Designing an antibody Fv against ribosomal protein uS15

The target was uS15, a protein of the small ribosomal subunit, from Thermosipho africanus. Its sequence: MNKEEIIKEFQIHEGDTGSTEVQIALLTARIKHLTEHLKKHPKDYHSRRGLMKLVGRRRKILKYLRNKDPESYKNVIQKLGLRK

The site covered the N-terminal helical region, an adjoining loop and helical surface from later in the chain. The binder was an antibody Fv, its VH and VL each numbered sequentially rather than by an antibody scheme. Every structure and binding effect described here was computed, not measured.

The starting design: VH: EVQLVESGPALVKPTQTLTLTCSFSGFSLDVPVVMYSWIRQPPGKALEWLALIITHKSSEYITYSSSLKTRLTISKDTSKSQVVLTMTNMDPVDTATYYCARRDFPRDRSGKAKELWGRGTLVTVSS VL: QPVLTQPPSASGTPGQRVTISCSGSSSDFGLYFVSWYQQVPGTAPKLLIYGNSNRASGVPDRFSGSKSATSASLAISGLQSEDEADYYCAAMDVITLSNIVFGGGTKLTVL

Here is the predicted structure of the unmutated complex.
Amino acid sequence: MNKEEIIKEFQIHEGDTGSTEVQIALLTARIKHLTEHLKKHPKDYHSRRGLMKLVGRRRKILKYLRNKDPESYKNVIQKLGLRK
Amino acid sequence: EVQLVESGPALVKPTQTLTLTCSFSGFSLDVPVVMYSWIRQPPGKALEWLALIITHKSSEYITYSSSLKTRLTISKDTSKSQVVLTMTNMDPVDTATYYCARRDFPRDRSGKAKELWGRGTLVTVSS
Amino acid sequence: QPVLTQPPSASGTPGQRVTISCSGSSSDFGLYFVSWYQQVPGTAPKLLIYGNSNRASGVPDRFSGSKSATSASLAISGLQSEDEADYYCAAMDVITLSNIVFGGGTKLTVL
Repeated sequence: MNKEEIIKEFQIHEGDTGSTEVQIALLTARIKHLTEHLKKHPKDYHSRRGLMKLVGRRRKILKYLRNKDPESYKNVIQKLGLRK
Repeated sequence: EVQLVESGPALVKPTQTLTLTCSFSGFSLDVPVVMYSWIRQPPGKALEWLALIITHKSSEYITYSSSLKTRLTISKDTSKSQVVLTMTNMDPVDTATYYCARRDFPRDRSGKAKELWGRGTLVTVSS
Repeated sequence: QPVLTQPPSASGTPGQRVTISCSGSSSDFGLYFVSWYQQVPGTAPKLLIYGNSNRASGVPDRFSGSKSATSASLAISGLQSEDEADYYCAAMDVITLSNIVFGGGTKLTVL
């Protein structure tokens, strides 16, 4: 729990806005965290709306990466455990 | 004035355990994310990362070089303003200058990180 | 853990732009944070770039970093004689904050 918070805080401060692959990874971490939160707090509609926005943004960036660099797309999907 | 100073033995015999201390002073206590690192550089060769501690609030996250993990221990003593590295079973190939470094991430997330290194301490491993 | 490959040397004349490359061997290099360090002989390294493209505090904006899925680049514009130094790239796994490796270094000569 505290380890995941430290990793998230470091990623935010270290983070790069110019790397498509890193943006996908950071979005995936936020989505995972928010998904676990909503399992414990299913009536948190504000966070649920936030989750939907993050998933949509990740989908857009994934489509962009797939078109620009299909090999990198395959590697990112594999490393992050994402499906199509 | 902010500074980091490495201290420890200059000469270590093969198989002995090396303990290095990084003492830091003059740093603000109100830094939300800090990364402490140990790095070494054999004479005339490239840098090699050994270990790090990332701190946030009262918690720590530690990672080690995968090839050296079984020989390394890193710890932080906040009351003494020190980070300590212990490396077991020293060998002549471990002869290097050992550096500690501290990277501070400002509370304002739009701010720039600042990283300071100590001057390094040469550790020679010889019979 | 990736292997980072840098050219062993680079050169330029004052005022010119020089780039130093850093190629990552692993298929997941796109998911690494890259940092760049300057080391003047006889001194400790100095952080120039972190998080692929962020300049560290106090670093002139003539230093810039960029990254692709397979490589990273440090660019130095307006080259100055004091830029003569060794330059290292370093990479950290974005997810685990581990698997940290350095490149072999590039000796930059200012002609």

In this first working design, VH lay against target Ile6, Phe10 and His13, while VL reached from target Glu14 and Asp16 across to Lys79 and Leu80. Each candidate was built from the working design and compared with it.

1. The first candidate put tyrosine in place of both VH Phe105 and VL Gly30. In silico, affinity declined sharply. Phe105 had rested on target Phe10 and His13, while Gly30 had only grazed target Ser19, Glu21 and Val22. The added hydroxyl or the new ring may not have fitted, but the complex could not be modelled reliably enough to tell.

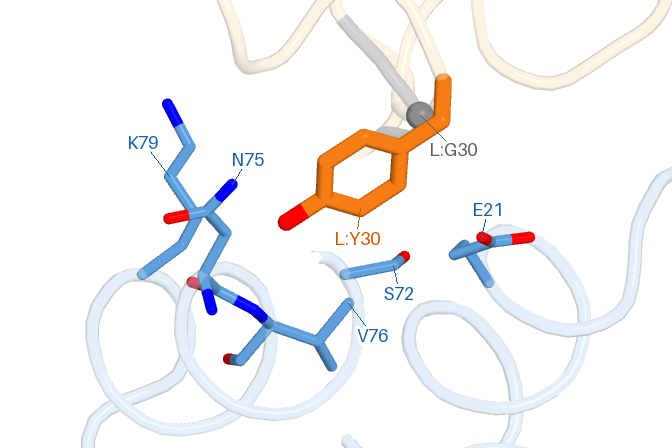
Tyrosine in place of VL Gly30, with the old residue gray, the new one orange, and target Glu21, Ser72, Asn75, Val76 and Lys79 blue. Here and below, any dashes link polar atoms that lie close in one sampled model; the description keeps to bonds found in a majority of the models.

2. Next came aspartate in place of VH Tyr61, glutamate in place of VH Arg103, leucine in place of VL Tyr32 and proline in place of VL Gly51. Modelling suggested a large loss of affinity and gave no dependable bound structure. Tyr61 had covered target Lys3, Ile6 and Ile7, and Tyr32 had brushed target Val22. Arg103 and the Gly51 backbone had both engaged target Glu14, so charge repulsion and proline's missing backbone NH were plausible liabilities.

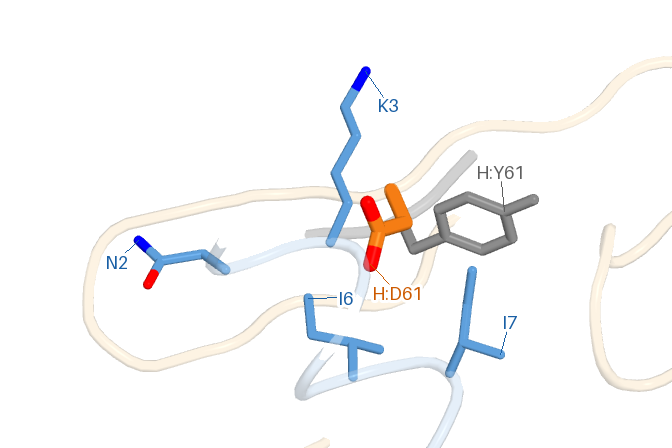
Aspartate in place of VH Tyr61, overlaid on the earlier design's pose beside target Asn2, Lys3, Ile6 and Ile7.

3. This candidate had glutamine in place of VH Arg109 and, in VL, proline in place of Tyr50, asparagine in place of Gly51 and threonine in place of Ser53. The predicted verdict was much worse binding. Asn51 hydrogen-bonded to target Glu14, but Arg109's salt bridge to target Glu9, Tyr50's packing on Glu14 and Ser53's hydrogen bond to target Asp16 disappeared. VH Met35 and His56 also lost contacts, suggesting a wider shift.

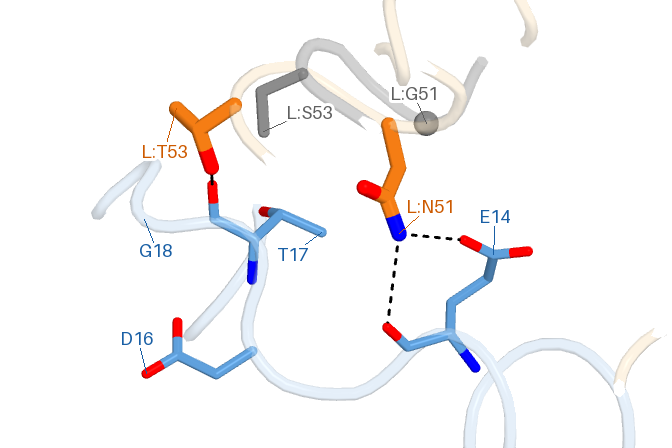
Asparagine in place of VL Gly51 and threonine in place of VL Ser53, near target Glu14, Asp16, Thr17 and Gly18.

4. With tyrosine in place of VH Arg103 and methionine in place of VL Tyr32, the computed interaction was greatly weakened. Tyr32 had hardly met the target, whereas Arg103 had paired with target Glu14. Losing that positive charge was a plausible cause, though the paired change and the lack of a trustworthy pose left this open.

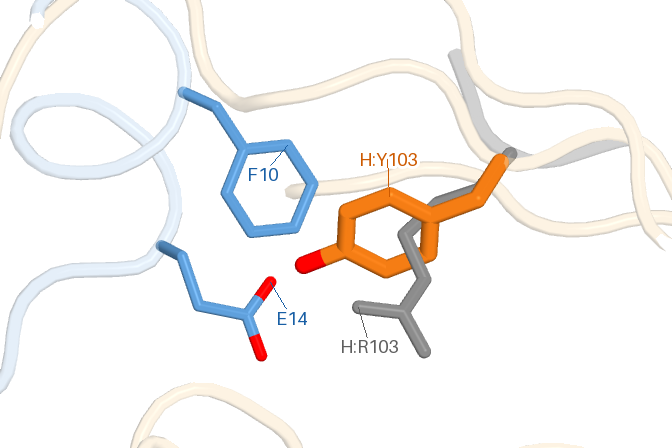
Tyrosine in place of VH Arg103, overlaid on the earlier design's pose beside target Phe10 and Glu14.

5. Carrying valine in place of VL Phe33 and isoleucine in place of VL Asp93, the binder was severely impaired in predicted binding. Phe33 had spanned target Gln11, Glu14, Gly15 and Val22, of which the smaller valine reached only Val22. Uncharged isoleucine could not keep Asp93's salt bridge to target Lys79. New contacts elsewhere apparently fell short of compensating.

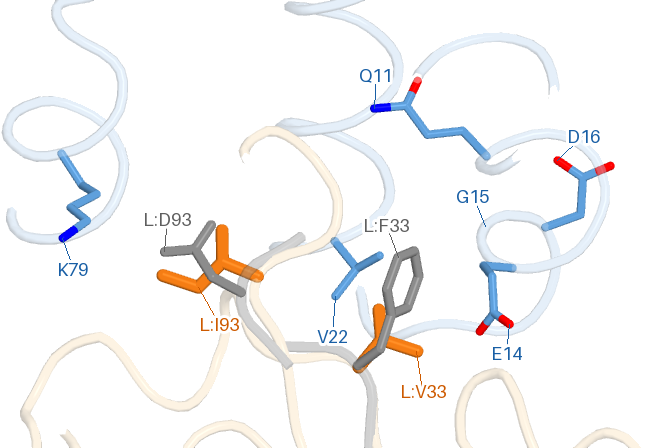
Valine in place of VL Phe33 and isoleucine in place of VL Asp93, with target Gln11, Glu14, Val22 and Lys79.

6. A candidate with leucine in place of VH Lys57 and isoleucine in place of VL Met92 was set against the working design, and its modelled binding was far inferior. Lys57's salt bridge to target Glu5 vanished, as did Met92's contact with target Phe10, perhaps because branched isoleucine lacked methionine's reach. Neighboring VH His56 also lost its packing on target Glu5 and Ile6.

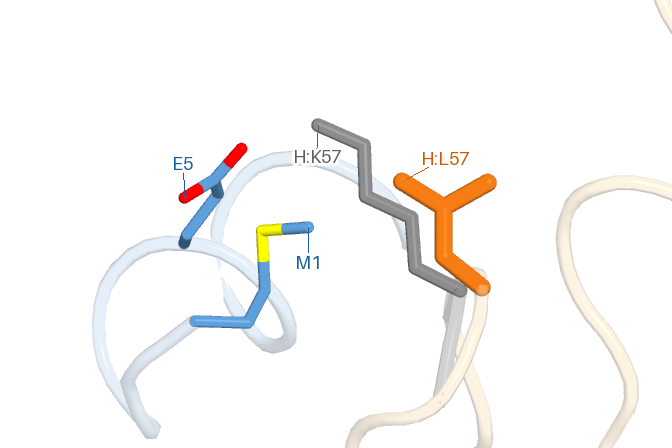
Leucine in place of VH Lys57, near target Met1 and Glu5.

7. With serine in place of VH Arg109 and histidine in place of VL Tyr50, computed affinity was about on par with the working design, which was kept. Serine gave up the contacts with target Glu9, Ile12 and His13, while histidine stayed against target Glu14 and added a hydrogen bond to it. Either gains offset losses, or Arg109 contributed little.

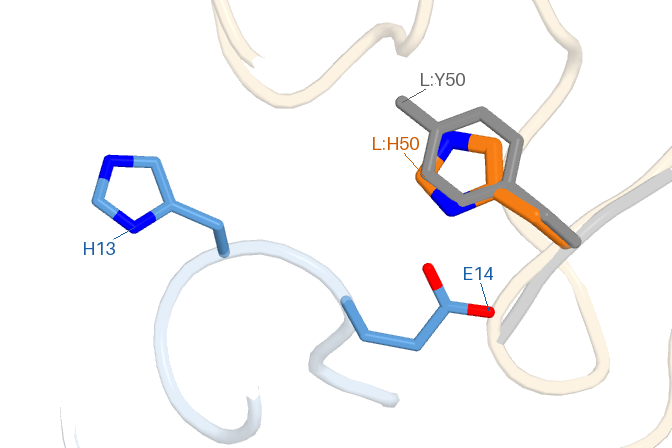
Histidine in place of VL Tyr50, beside target His13 and Glu14.

8. Arginine went in place of VL Leu31, and glycine in place of VL Leu97. Modelling indicated that the binder lost much of its affinity. Leu31 had nestled among target Glu21, Val76, Lys79 and Leu80, and Leu97 against target Ile7 and Phe10. No clear pose emerged, but putting a charge into one greasy contact and stripping the side chain from another could both have been costly.

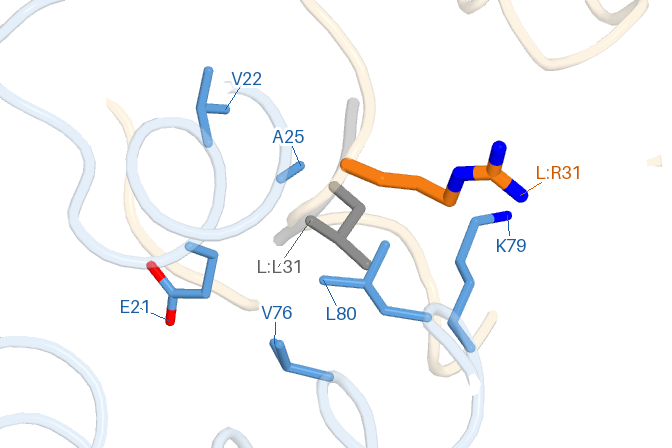
Arginine in place of VL Leu31, overlaid on the earlier design's pose among target Glu21, Val76, Lys79 and Leu80.

9. For arginine in place of VH Met35 and tryptophan in place of VL Phe33, the computed verdict was worse binding. Arginine still lay against target Phe10, and tryptophan kept Phe33's partners while also reaching Phe10. The contacts alone did not explain the decline.

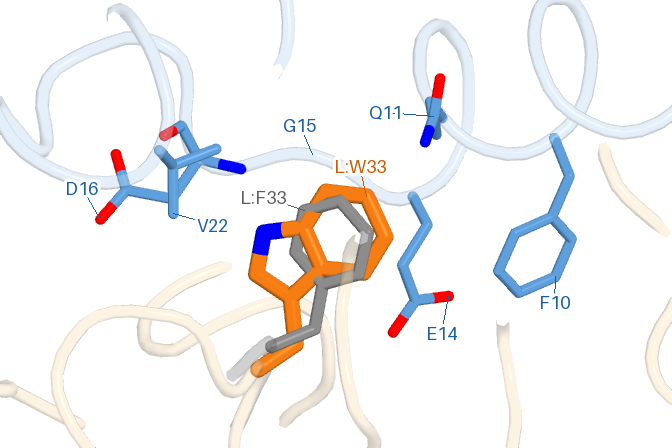
Tryptophan in place of VL Phe33, with target Phe10, Gln11, Glu14 and Val22.

10. With serine in place of VL Leu31 and arginine in place of VL Ser53, the predicted interaction was much weaker, and the bound arrangement was uncertain. Small, polar serine probably could not cover target Val76 and Leu80 as leucine had. Arginine might in principle have paired with target Asp16, Ser53's former partner, but its own effect could not be separated out.

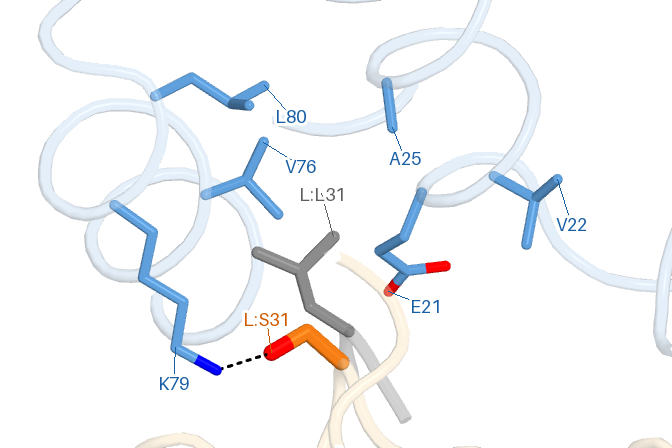
Serine in place of VL Leu31, among target Glu21, Val76, Lys79 and Leu80.

11. Carrying tyrosine in place of VH Pro106 and leucine in place of VL Asn52, the binder was impaired in modelled binding. The backbone hydrogen bond from VH position 106 to target His13 survived. Leucine touched target Asp16 and Gly18 but could not reproduce asparagine's hydrogen bond to Asp16, possibly leaving that carboxylate short of a polar partner.

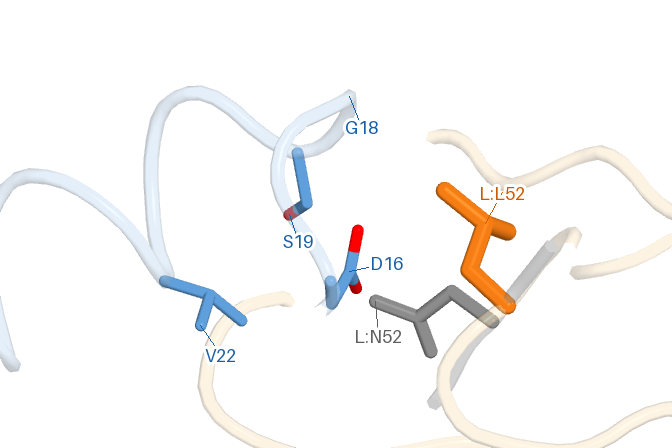
Leucine in place of VL Asn52, near target Asp16, Gly18, Ser19 and Val22.

12. A candidate with tyrosine in place of both VL Ser27 and VL Ser53 was compared with the working design, and its predicted binding was superior. Tyr27 kept the backbone hydrogen bond to target Asn75 and added packing against Asn75, Gln78 and Lys79. Tyr53 traded a hydrogen bond to target Asp16 for packing on Asp16 and Gly18. Either ring may have helped by covering more surface. This became the working design.

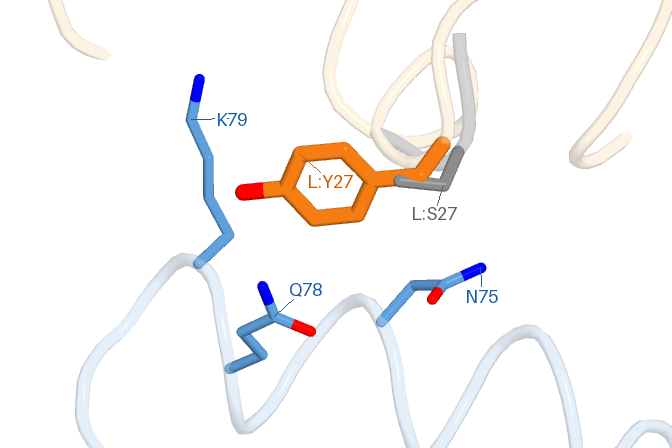
Tyrosine in place of VL Ser27, beside target Asn75, Gln78 and Lys79.

13. Isoleucine went in place of VH Phe105, with serine back in place of VL Tyr27. In silico, affinity declined relative to the new working design. Isoleucine reached target His13 but no longer Phe10, and serine kept only the backbone bond to target Asn75. Both changes removed aromatic packing, so either could have been responsible.

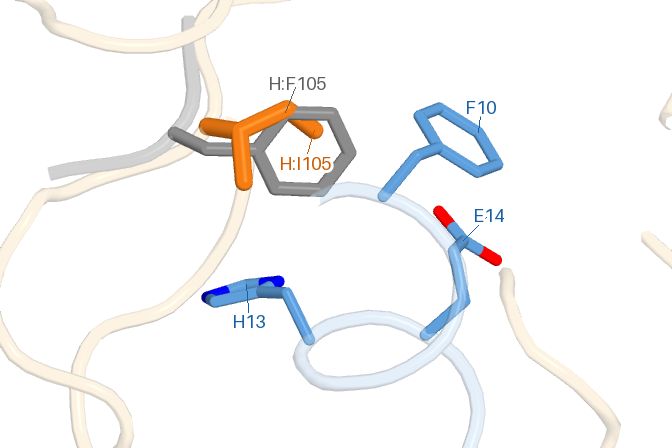
Isoleucine in place of VH Phe105, with target Phe10, His13 and Glu14.

14. With threonine in place of VH His56 and phenylalanine in place of VL Tyr53, modelling suggested that the binder lost affinity. His56 had leaned on target Ile6 and Glu9, whereas threonine only skimmed Ile6. Phenylalanine kept target Gly18 but lost Asp16, hinting at a role for tyrosine's hydroxyl, although neither change was tested alone.

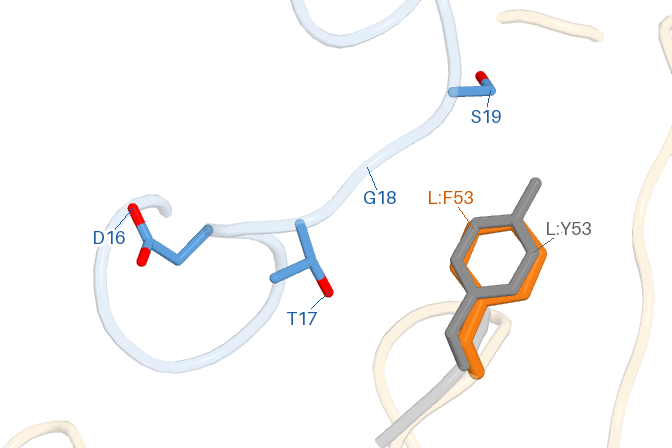
Phenylalanine in place of VL Tyr53, near target Asp16, Thr17, Gly18 and Ser19.

15. This candidate had glutamate in place of VH Ser58, glycine in place of VH Ser59, lysine in place of VH Arg103 and tyrosine in place of VL Phe33. The predicted verdict was improved binding, and all four changes were kept. Lys103 preserved the salt bridge to target Glu14. Tyr33 stayed on Glu14 and exchanged target Gln11, Gly15 and Val22 for Asp16. Glu58, like the serine before it, made no lasting contact, and Gly59 largely let go of target Ile6. These contacts offered no obvious source for the gain.

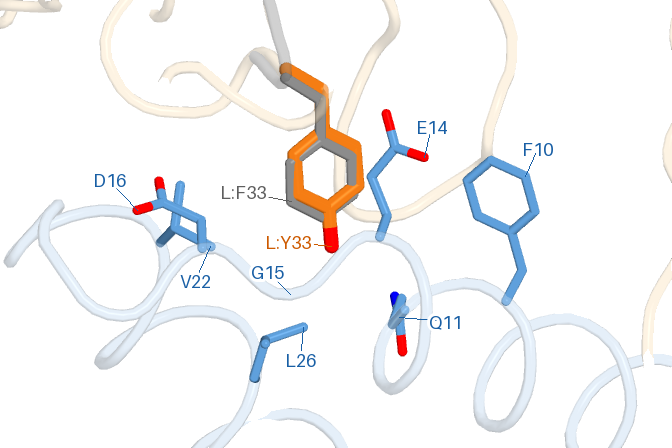
Tyrosine in place of VL Phe33, with target Gln11, Glu14, Gly15, Asp16 and Val22.

Candidate 15 was the best design overall, with predicted binding far better than at the start. It carried VH Glu58, Gly59 and Lys103 together with VL Tyr27, Tyr33 and Tyr53.

The final design: VH: EVQLVESGPALVKPTQTLTLTCSFSGFSLDVPVVMYSWIRQPPGKALEWLALIITHKEGEYITYSSSLKTRLTISKDTSKSQVVLTMTNMDPVDTATYYCARKDFPRDRSGKAKELWGRGTLVTVSS VL: QPVLTQPPSASGTPGQRVTISCSGSSYDFGLYYVSWYQQVPGTAPKLLIYGNYNRASGVPDRFSGSKSATSASLAISGLQSEDEADYYCAAMDVITLSNIVFGGGTKLTVL

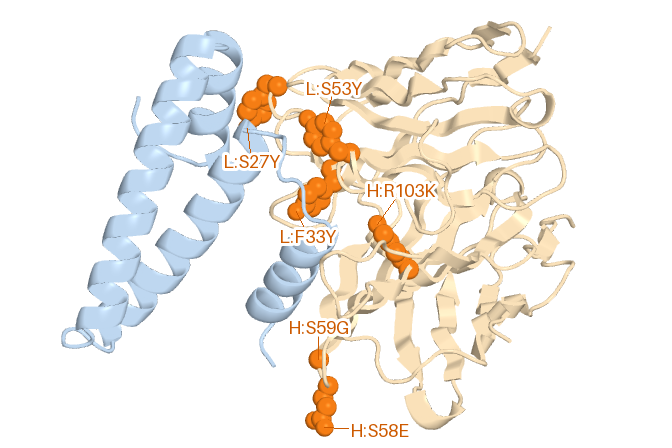
The whole final complex, with the target pale blue, the binder pale orange and side chains that differ from the start as orange spheres.

What did this target want from a binder? Changes always came in groups, so the lessons for single positions remained inferences. The predictions favored hydrophobic cover for two patches. Target Ile6, Ile7 and Phe10 were covered by VH Met35, Ile54, Tyr61 and Phe105 with VL Met92 and Leu97, and target Val76 and Leu80 by VL Leu31. They also favored complementary charges: lysine or arginine at VH 103 for target Glu14, lysine at VH 57 for target Glu5, and aspartate at VL 93 for target Lys79.

Around these anchors, the models preferred a hydrogen-bond donor at VL 52 for target Asp16, histidine at VH 56, phenylalanine or tyrosine at VL 33, and the pair of tyrosines at VL 27 and 53. They argued against removing those three charges, shrinking or charging the hydrophobic contacts, and putting proline at VL 50 or 51 beside target Glu14.